# Substitutions in a minibinder designed against RPR2

The target is RPR2 from *Hepatospora eriocheir*.

Target sequence: MKKNNISVLEQINYLYKLAIKFPENKSFIKKIVNLTNHNQIKLGKLKRTICFKCNKVLILNKNLLMNYIKKESGFGLSRKCTECQSEKFYVFRNKK

Starting binder sequence: MNEMEEVEEMMKELKKMQQEILEILKEKPLSEEKTVKFILLTSEVQEAFMRLIIVRNMIQDPDADEEERRELLKIAKKEFEEAEKEMKQ

Folding the sequences together gives this model.
Amino acid sequence: MKKNNISVLEQINYLYKLAIKFPENKSFIKKIVNLTNHNQIKLGKLKRTICFKCNKVLILNKNLLMNYIKKESGFGLSRKCTECQSEKFYVFRNKK
Amino acid sequence: MNEMEEVEEMMKELKKMQQEILEILKEKPLSEEKTVKFILLTSEVQEAFMRLIIVRNMIQDPDADEEERRELLKIAKKEFEEAEKEMKQ
């Protein structure tokens, strides 16, 4: 890992903490996005914990709602940001 | 404890862990190592919760593949136990 990437990752972690502490300030998540794009960094596991439409950290039982969804095409799970109603659906199994 | 009760209890505990992680990240001075740990743990807690939602629904679905349900529950139990361990370190 290069020294420059270590410093950028530390900035990302600090901004993430600020986004948790001050959730109405959208600039912290926007800055994370800019840093990751500029430095070609992948967020990995953190990506699912962020609503990129609202620029907020998703917190279980606060602004993140997950529901099981049964559809004709199979079974799925929705992850919904309750702030903006943005929803992403994941299909897990197609039963016949 | 039956399988449904076990799933519901783990889901309840994961909700508590999420709230605890939030409070730690908001209020506590942390080393960089600890900061990374709790940030990643947020994701792990949500992932475990997601699997348990799926398992819970498969328990209630007579058409669900029982072998798949048991395997998902096994994975979710591992994720839950690791999250508990990380919370205590």

All structures and binding outcomes here are computer predictions, not measurements.

## 1. Glu32→Gln + Glu68→Gln

For Glu32→Gln + Glu68→Gln, the model expects binding to hold about level, so the starting design is retained. In the binder's second helix, Gln32 removes a negative charge beside target Glu10 but gives up a hydrogen bond to target Asn13, effects that may cancel. In the third helix, position 68 shifts from grazing target Arg93 to resting against Phe75.

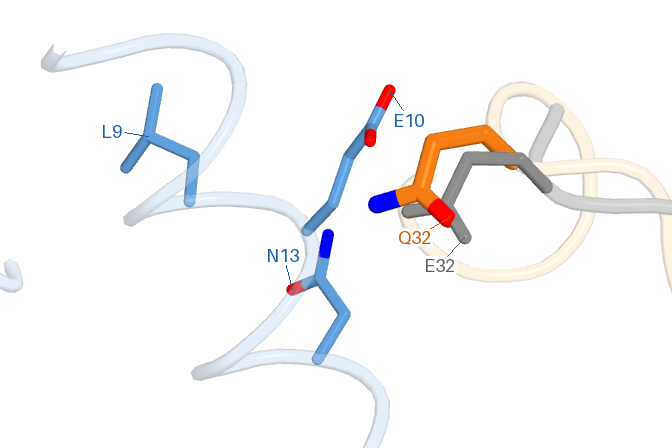
Glu32→Gln near target Leu9, Glu10 and Asn13, with the old side chain gray, the new one orange and target residues blue. These views use one predicted model apiece and draw its polar contacts as dashes; the text follows the consensus of the predictions, so the two can differ.

## 2. Glu47→Pro + Asp63→Ala

Glu47→Pro + Asp63→Ala sharply weakens predicted binding, and the model cannot place the binder reliably. Glu47, in the second helix, originally forms a salt bridge with target Arg48, while loop residue Asp63 has no stable target contact. Proline lacks the backbone hydrogen a helix needs and is the likelier culprit, though the pair is not separated.

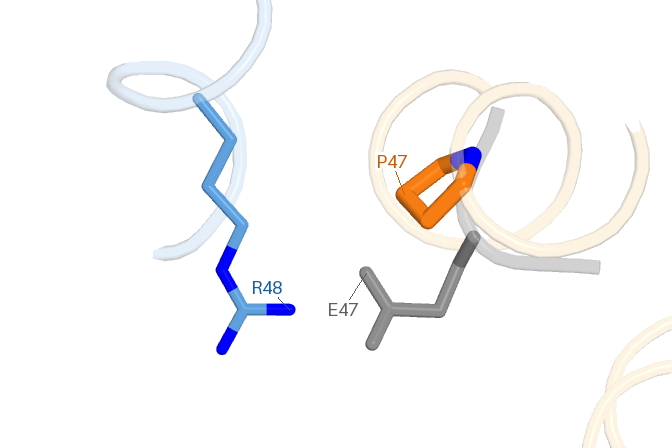
Glu47→Pro beside target Arg48.

## 3. Leu14→His + Glu68→Ala

The Leu14→His + Glu68→Ala variant is predicted to bind worse and is dropped. Position 14, in the first helix, has no consistent target contact with either side chain, and Ala68 loses only a marginal touch on target Arg93. Binder Ile54 moves from target Phe92 to Phe75. These contacts explain little; histidine may disturb the binder's own packing.

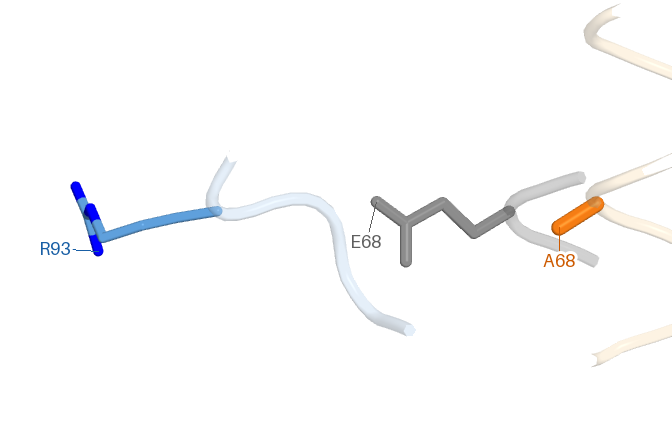
Glu68→Ala near target Arg93.

## 4. Lys15→Asn + Glu32→Asn

Lys15→Asn + Glu32→Asn appears neutral in the prediction and is not kept. In the first helix, position 15 goes from packing against target Asn61 to hydrogen bonding with it. Asn32 donates a hydrogen bond to target Glu10 but loses the one to Asn13. Again, a variant with an uncharged residue facing Glu10 brings no clear benefit.

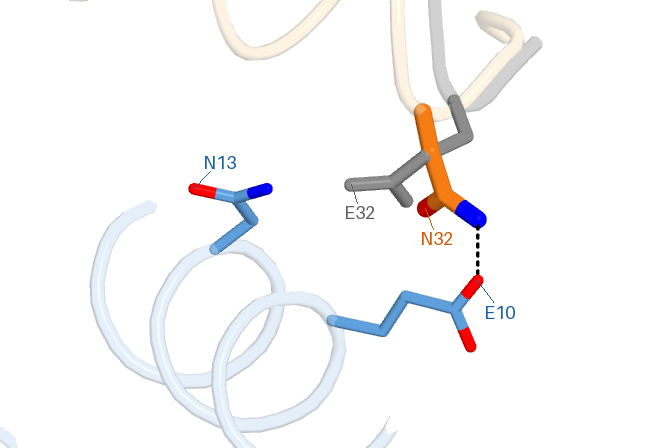
Glu32→Asn with target Glu10 and Asn13.

## 5. Leu22→Phe + Glu44→Asn

The predicted outcome of Leu22→Phe + Glu44→Asn is a loss of binding. Leu22, in the first helix, lies against target Ile20, Ile59 and Lys62; phenylalanine keeps both isoleucines and trades Lys62 for Val57. Asn44, in the second helix, adds a hydrogen bond to target Lys45. Farther away, binder Gln46 leaves target Leu64 and binder Ile53 leaves target Tyr68, suggesting that the bulkier ring may shift how the binder sits.

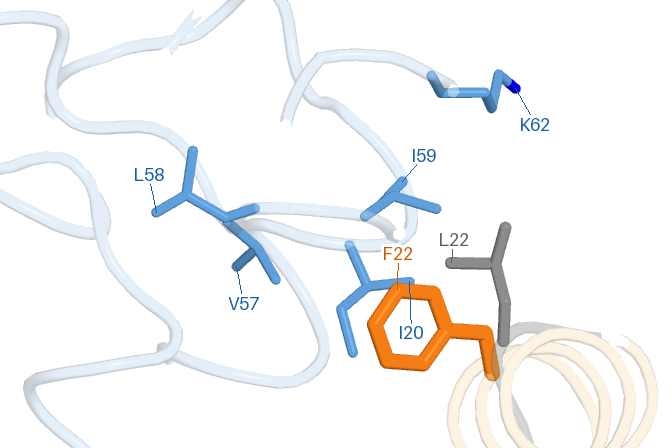
Leu22→Phe among target Ile20, Val57, Leu58, Ile59 and Lys62.

## 6. Phe49→Leu + Ala64→Arg

With Phe49→Leu + Ala64→Arg, predicted affinity falls. Phe49, in the second helix, covers target Leu60 and Met66, which the smaller leucine scarcely reaches. The first helix also loses its contacts from Lys15 to target Asn61 and from Gln18 to target Ile59 and Leu60. Loop position 64 stays clear of the target, so an underfilled hydrophobic patch is the more plausible cause.

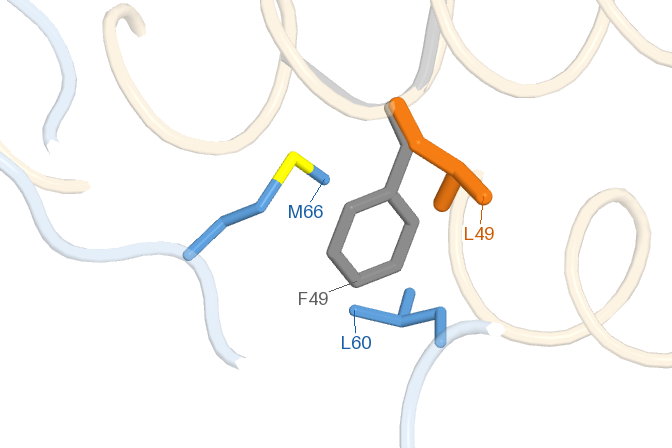
Phe49→Leu facing target Leu60 and Met66.

## 7. Leu22→Phe + Leu41→Ile

For Leu22→Phe + Leu41→Ile, the model expects binding to fall. Phe22 again keeps target Ile20 and Ile59 and loses Lys62, while position 41, in the second helix, has no lasting target contact before or after. Binder Ile54 gains contacts with target Tyr68 and Phe75, but binder Ser43 loses its hydrogen bond to the backbone of target Lys45. Both Phe22 variants fare worse with different partner substitutions, which suggests that the ring fits poorly here.

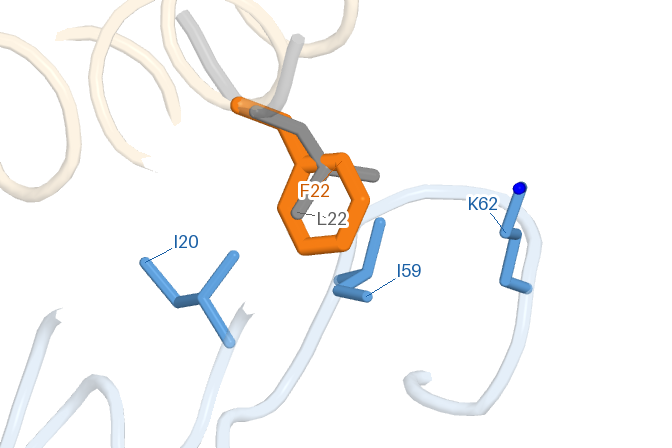
Leu22→Phe with target Ile20, Ile59 and Lys62.

## 8. Val45→Ala + Glu68→Ile

Val45→Ala + Glu68→Ile leaves the modelled binder about as sticky as the best design so far, still the starting sequence. Val45, in the second helix, only brushes target Leu60, as Glu68 does target Arg93, and neither replacement holds a target contact. Binder Asp63 gains a salt bridge with target Lys70. The two lost contacts appear peripheral.

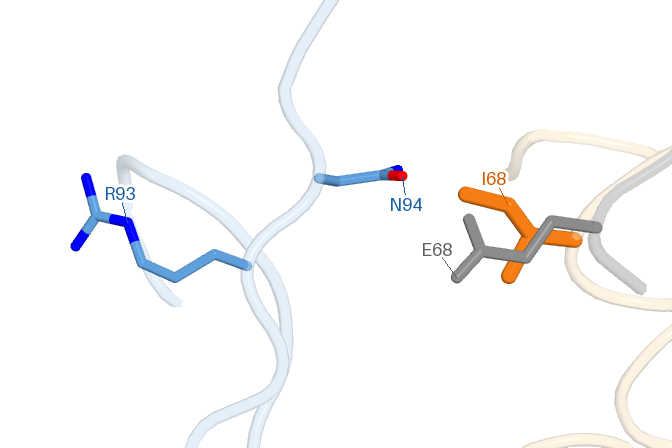
Glu68→Ile near target Arg93 and Asn94.

## 9. Gln19→Glu + Glu47→Leu

The Gln19→Glu + Glu47→Leu variant brings no predicted gain or loss and is set aside. Position 19, in the first helix, remains at the fringe, near target Lys62 and now Ile59. Leu47 cannot form the salt bridge with target Arg48 but packs against that residue, and binder Ser43 picks up hydrogen bonds to it. The salt bridge thus seems replaceable, which points to helix disruption rather than lost charge in the proline variant.

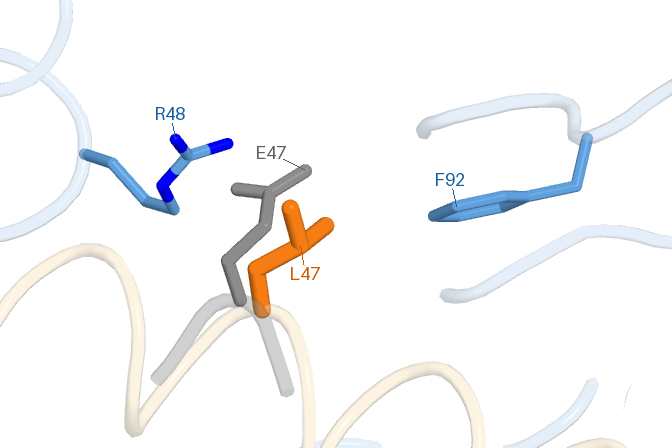
Glu47→Leu with target Arg48 and Phe92.

## 10. Ile53→Thr + Asn57→Lys

Ile53→Thr + Asn57→Lys appears to compromise predicted binding. Late in the second helix, Ile53 spans Met66, Tyr68 and Leu77 on the target's strands, whereas the smaller, more polar threonine retains only Leu77. Lys57 lies against target Tyr68 as the asparagine does. Reduced hydrophobic coverage is the likely explanation, although the lysine may contribute.

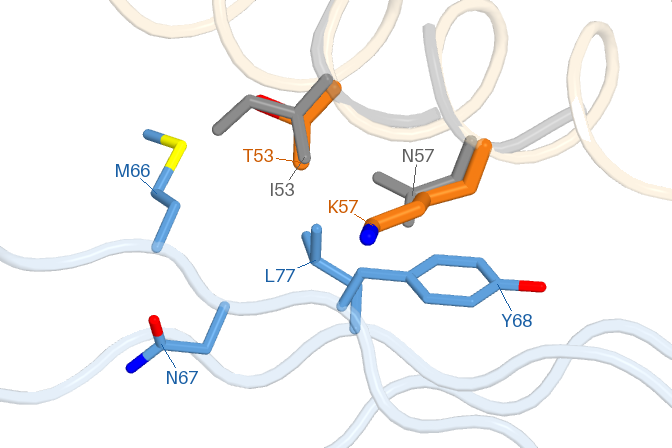
Ile53→Thr + Asn57→Lys against target Met66, Asn67, Tyr68 and Leu77.

## 11. Glu47→His + Ile53→Leu

The outcome of Glu47→His + Ile53→Leu is essentially no change in predicted binding, and neither is adopted. His47 replaces the salt bridge to target Arg48 with packing, and binder Ser43 again hydrogen bonds to that arginine. Leu53 keeps target Met66 and exchanges Tyr68 and Leu77 for Asn67. Set beside the threonine variant, this suggests that hydrophobic bulk at position 53 matters more than exact shape.

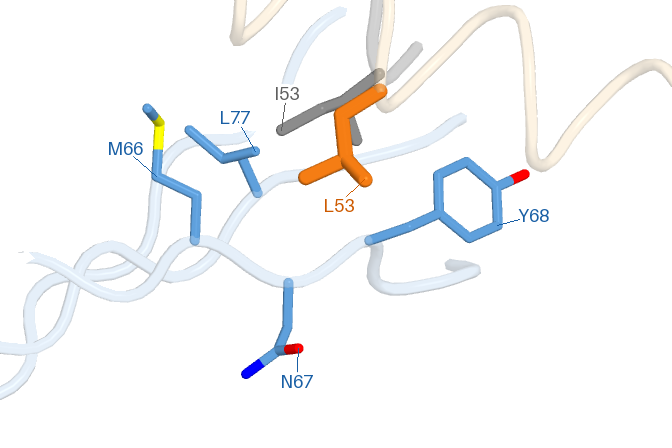
Ile53→Leu against target Met66, Asn67, Tyr68 and Leu77.

## 12. Lys26→Ile + Asp65→Gln

With Lys26→Ile + Asp65→Gln, predicted affinity stays about the same, and the starting design stands. At the end of the first helix, Ile26 meets target Ile20 and Lys21 just as the lysine does, although neighboring binder Leu25 slips off Ile20. Loop position 65 makes no regular target contact in either form. Lysine's hydrocarbon stem may already supply the packing this site offers.

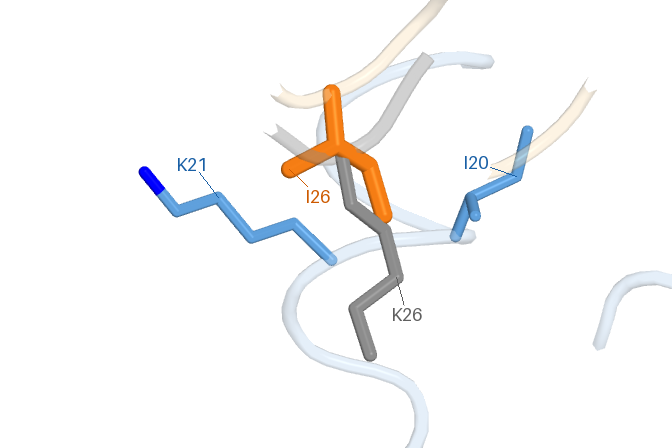
Lys26→Ile beside target Ile20 and Lys21.

## 13. Glu32→Lys + Ile39→Val

For Glu32→Lys + Ile39→Val, the model expects binding to rise, and this variant becomes the best design so far. Lys32 turns a like-charge encounter with target Glu10 into a salt bridge. Val39, further along the second helix, keeps isoleucine's contacts with target Asn13, Tyr16 and Leu46. Binder Thr35 and Val36 now also reach Asn13, while binder Ser43 loses its bond to the target Lys45 backbone and binder Gln46 leaves target Leu64.

Because the glutamine and asparagine variants at position 32 are neutral, attraction to Glu10 may count for more than merely removing repulsion. The smaller valine could also let the helix settle closer, and neither substitution is tested alone.

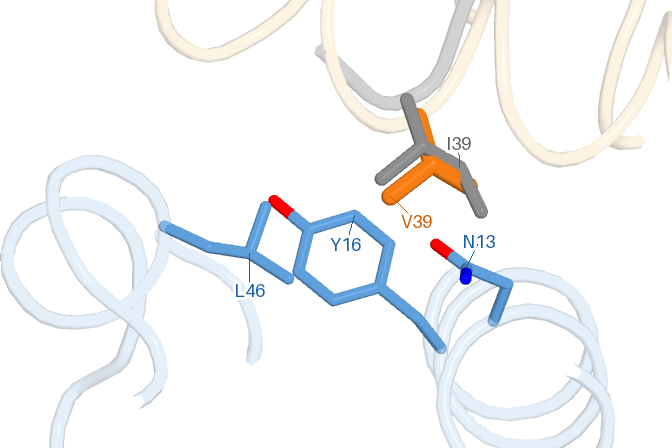
Ile39→Val with target Asn13, Tyr16 and Leu46.

## 14. Val36→Ala + Ser43→Ala

Added to the best design so far, Val36→Ala + Ser43→Ala makes the modelled binder stickier toward the target, and both substitutions are carried forward. Ala36 only skims target Asn13, where valine packs against it. Ala43 preserves serine's contacts with target Lys45 and Leu46.

No new contact accounts for the gain. Alanine favors helices more than valine or serine does, so the second helix may be steadier. Ser43 has also already lost its hydrogen bond to Lys45, so its hydroxyl may be dispensable.

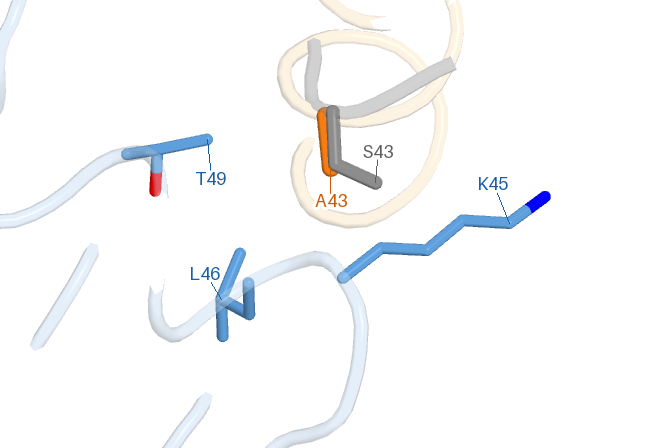
Ser43→Ala facing target Lys45, Leu46 and Thr49.

## 15. Thr42→Asn + Glu47→Asp

The Thr42→Asn + Glu47→Asp variant is predicted to bind about as well as the best design so far and is not kept. In the second helix, position 42 exchanges packing against target Tyr16 for a hydrogen bond to it. The shorter Asp47 retains the salt bridge with target Arg48 but no longer lies along Lys45. Binder Gln46 regains target Leu64, while the first helix loses contacts with target Asn61 and Ile59. These trades may balance out.

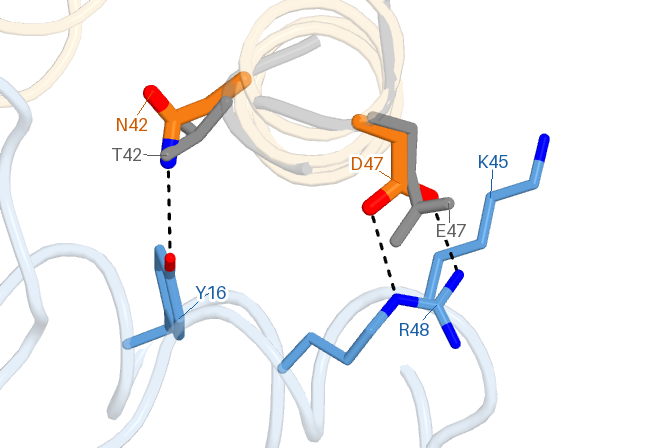
Thr42→Asn + Glu47→Asp with target Tyr16, Lys45 and Arg48.

## 16. Thr35→Ile + Glu44→Lys

Thr35→Ile + Glu44→Lys appears neutral for predicted binding, so neither is retained. Early in the second helix, Ile35 keeps threonine's contacts with target Asn13 and Lys17 and adds Tyr14. Lys44 loses glutamate's slight touch on target Lys45, and the backbone of binder Leu25 gains a hydrogen bond to target Lys17. The extra contacts either add little or are offset by placing a positive charge near Lys45.

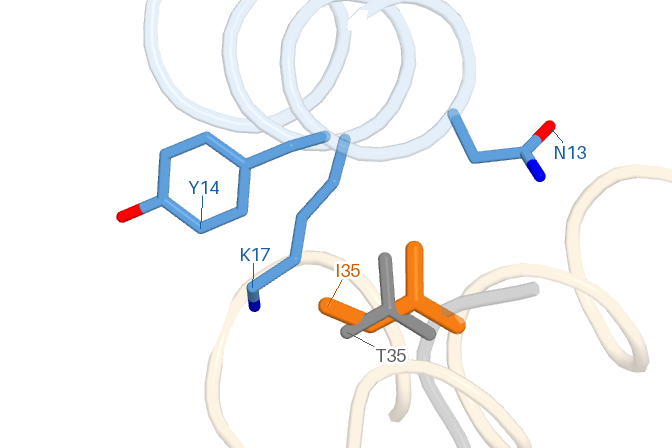
Thr35→Ile against target Asn13, Tyr14 and Lys17.

## Final design and target preferences

The best design overall is variant 14, which carries Glu32→Lys + Val36→Ala + Ile39→Val + Ser43→Ala. It is predicted to bind far better than the starting design, with a confidently modelled interface.

Final binder sequence: MNEMEEVEEMMKELKKMQQEILEILKEKPLSKEKTAKFVLLTAEVQEAFMRLIIVRNMIQDPDADEEERRELLKIAKKEFEEAEKEMKQ

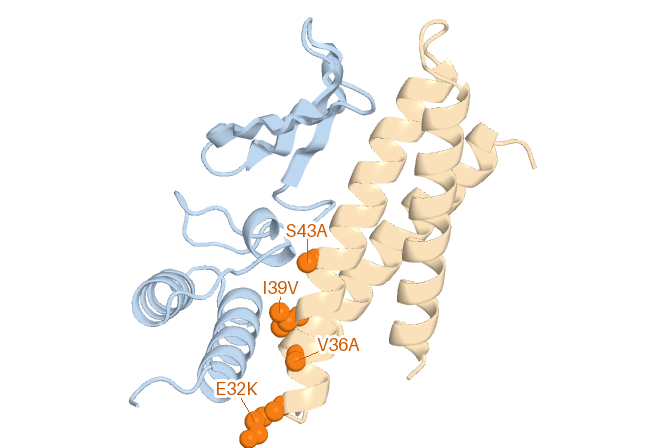
The final complex, with the target pale blue, the binder pale orange and side chains that differ from the start as orange spheres.

The predictions favor a binder whose second helix carries most of the interface. Along the target's helices, they favor a positive charge at binder position 32 opposite target Glu10, together with compact side chains: alanine at 36 near target Asn13, valine at 39 against target Asn13, Tyr16 and Leu46, and alanine at 43 against target Lys45 and Leu46. These preferences come from paired substitutions, so their individual shares are unknown.

Further along, the predictions favor hydrophobic bulk, with phenylalanine at binder position 49 over target Leu60 and Met66, and isoleucine or leucine at 53 against Met66. Binder Met50 and Ile54 extend this patch across target Phe75, Leu77 and Phe92, and binder Gln46 hydrogen bonds to target Arg79 and the Leu58 backbone, although none of these three is varied. In the first helix, leucine at 22 suits target Ile20 and Ile59.

Binder positions 26, 47 and 68 tolerate side chains of differing chemistry. The predictions disfavor variants with proline within the second helix, phenylalanine at 22, a smaller side chain at 49 or a small polar one at 53. They also suggest caution with residues such as binder Leu14, which may support the fold without touching the target.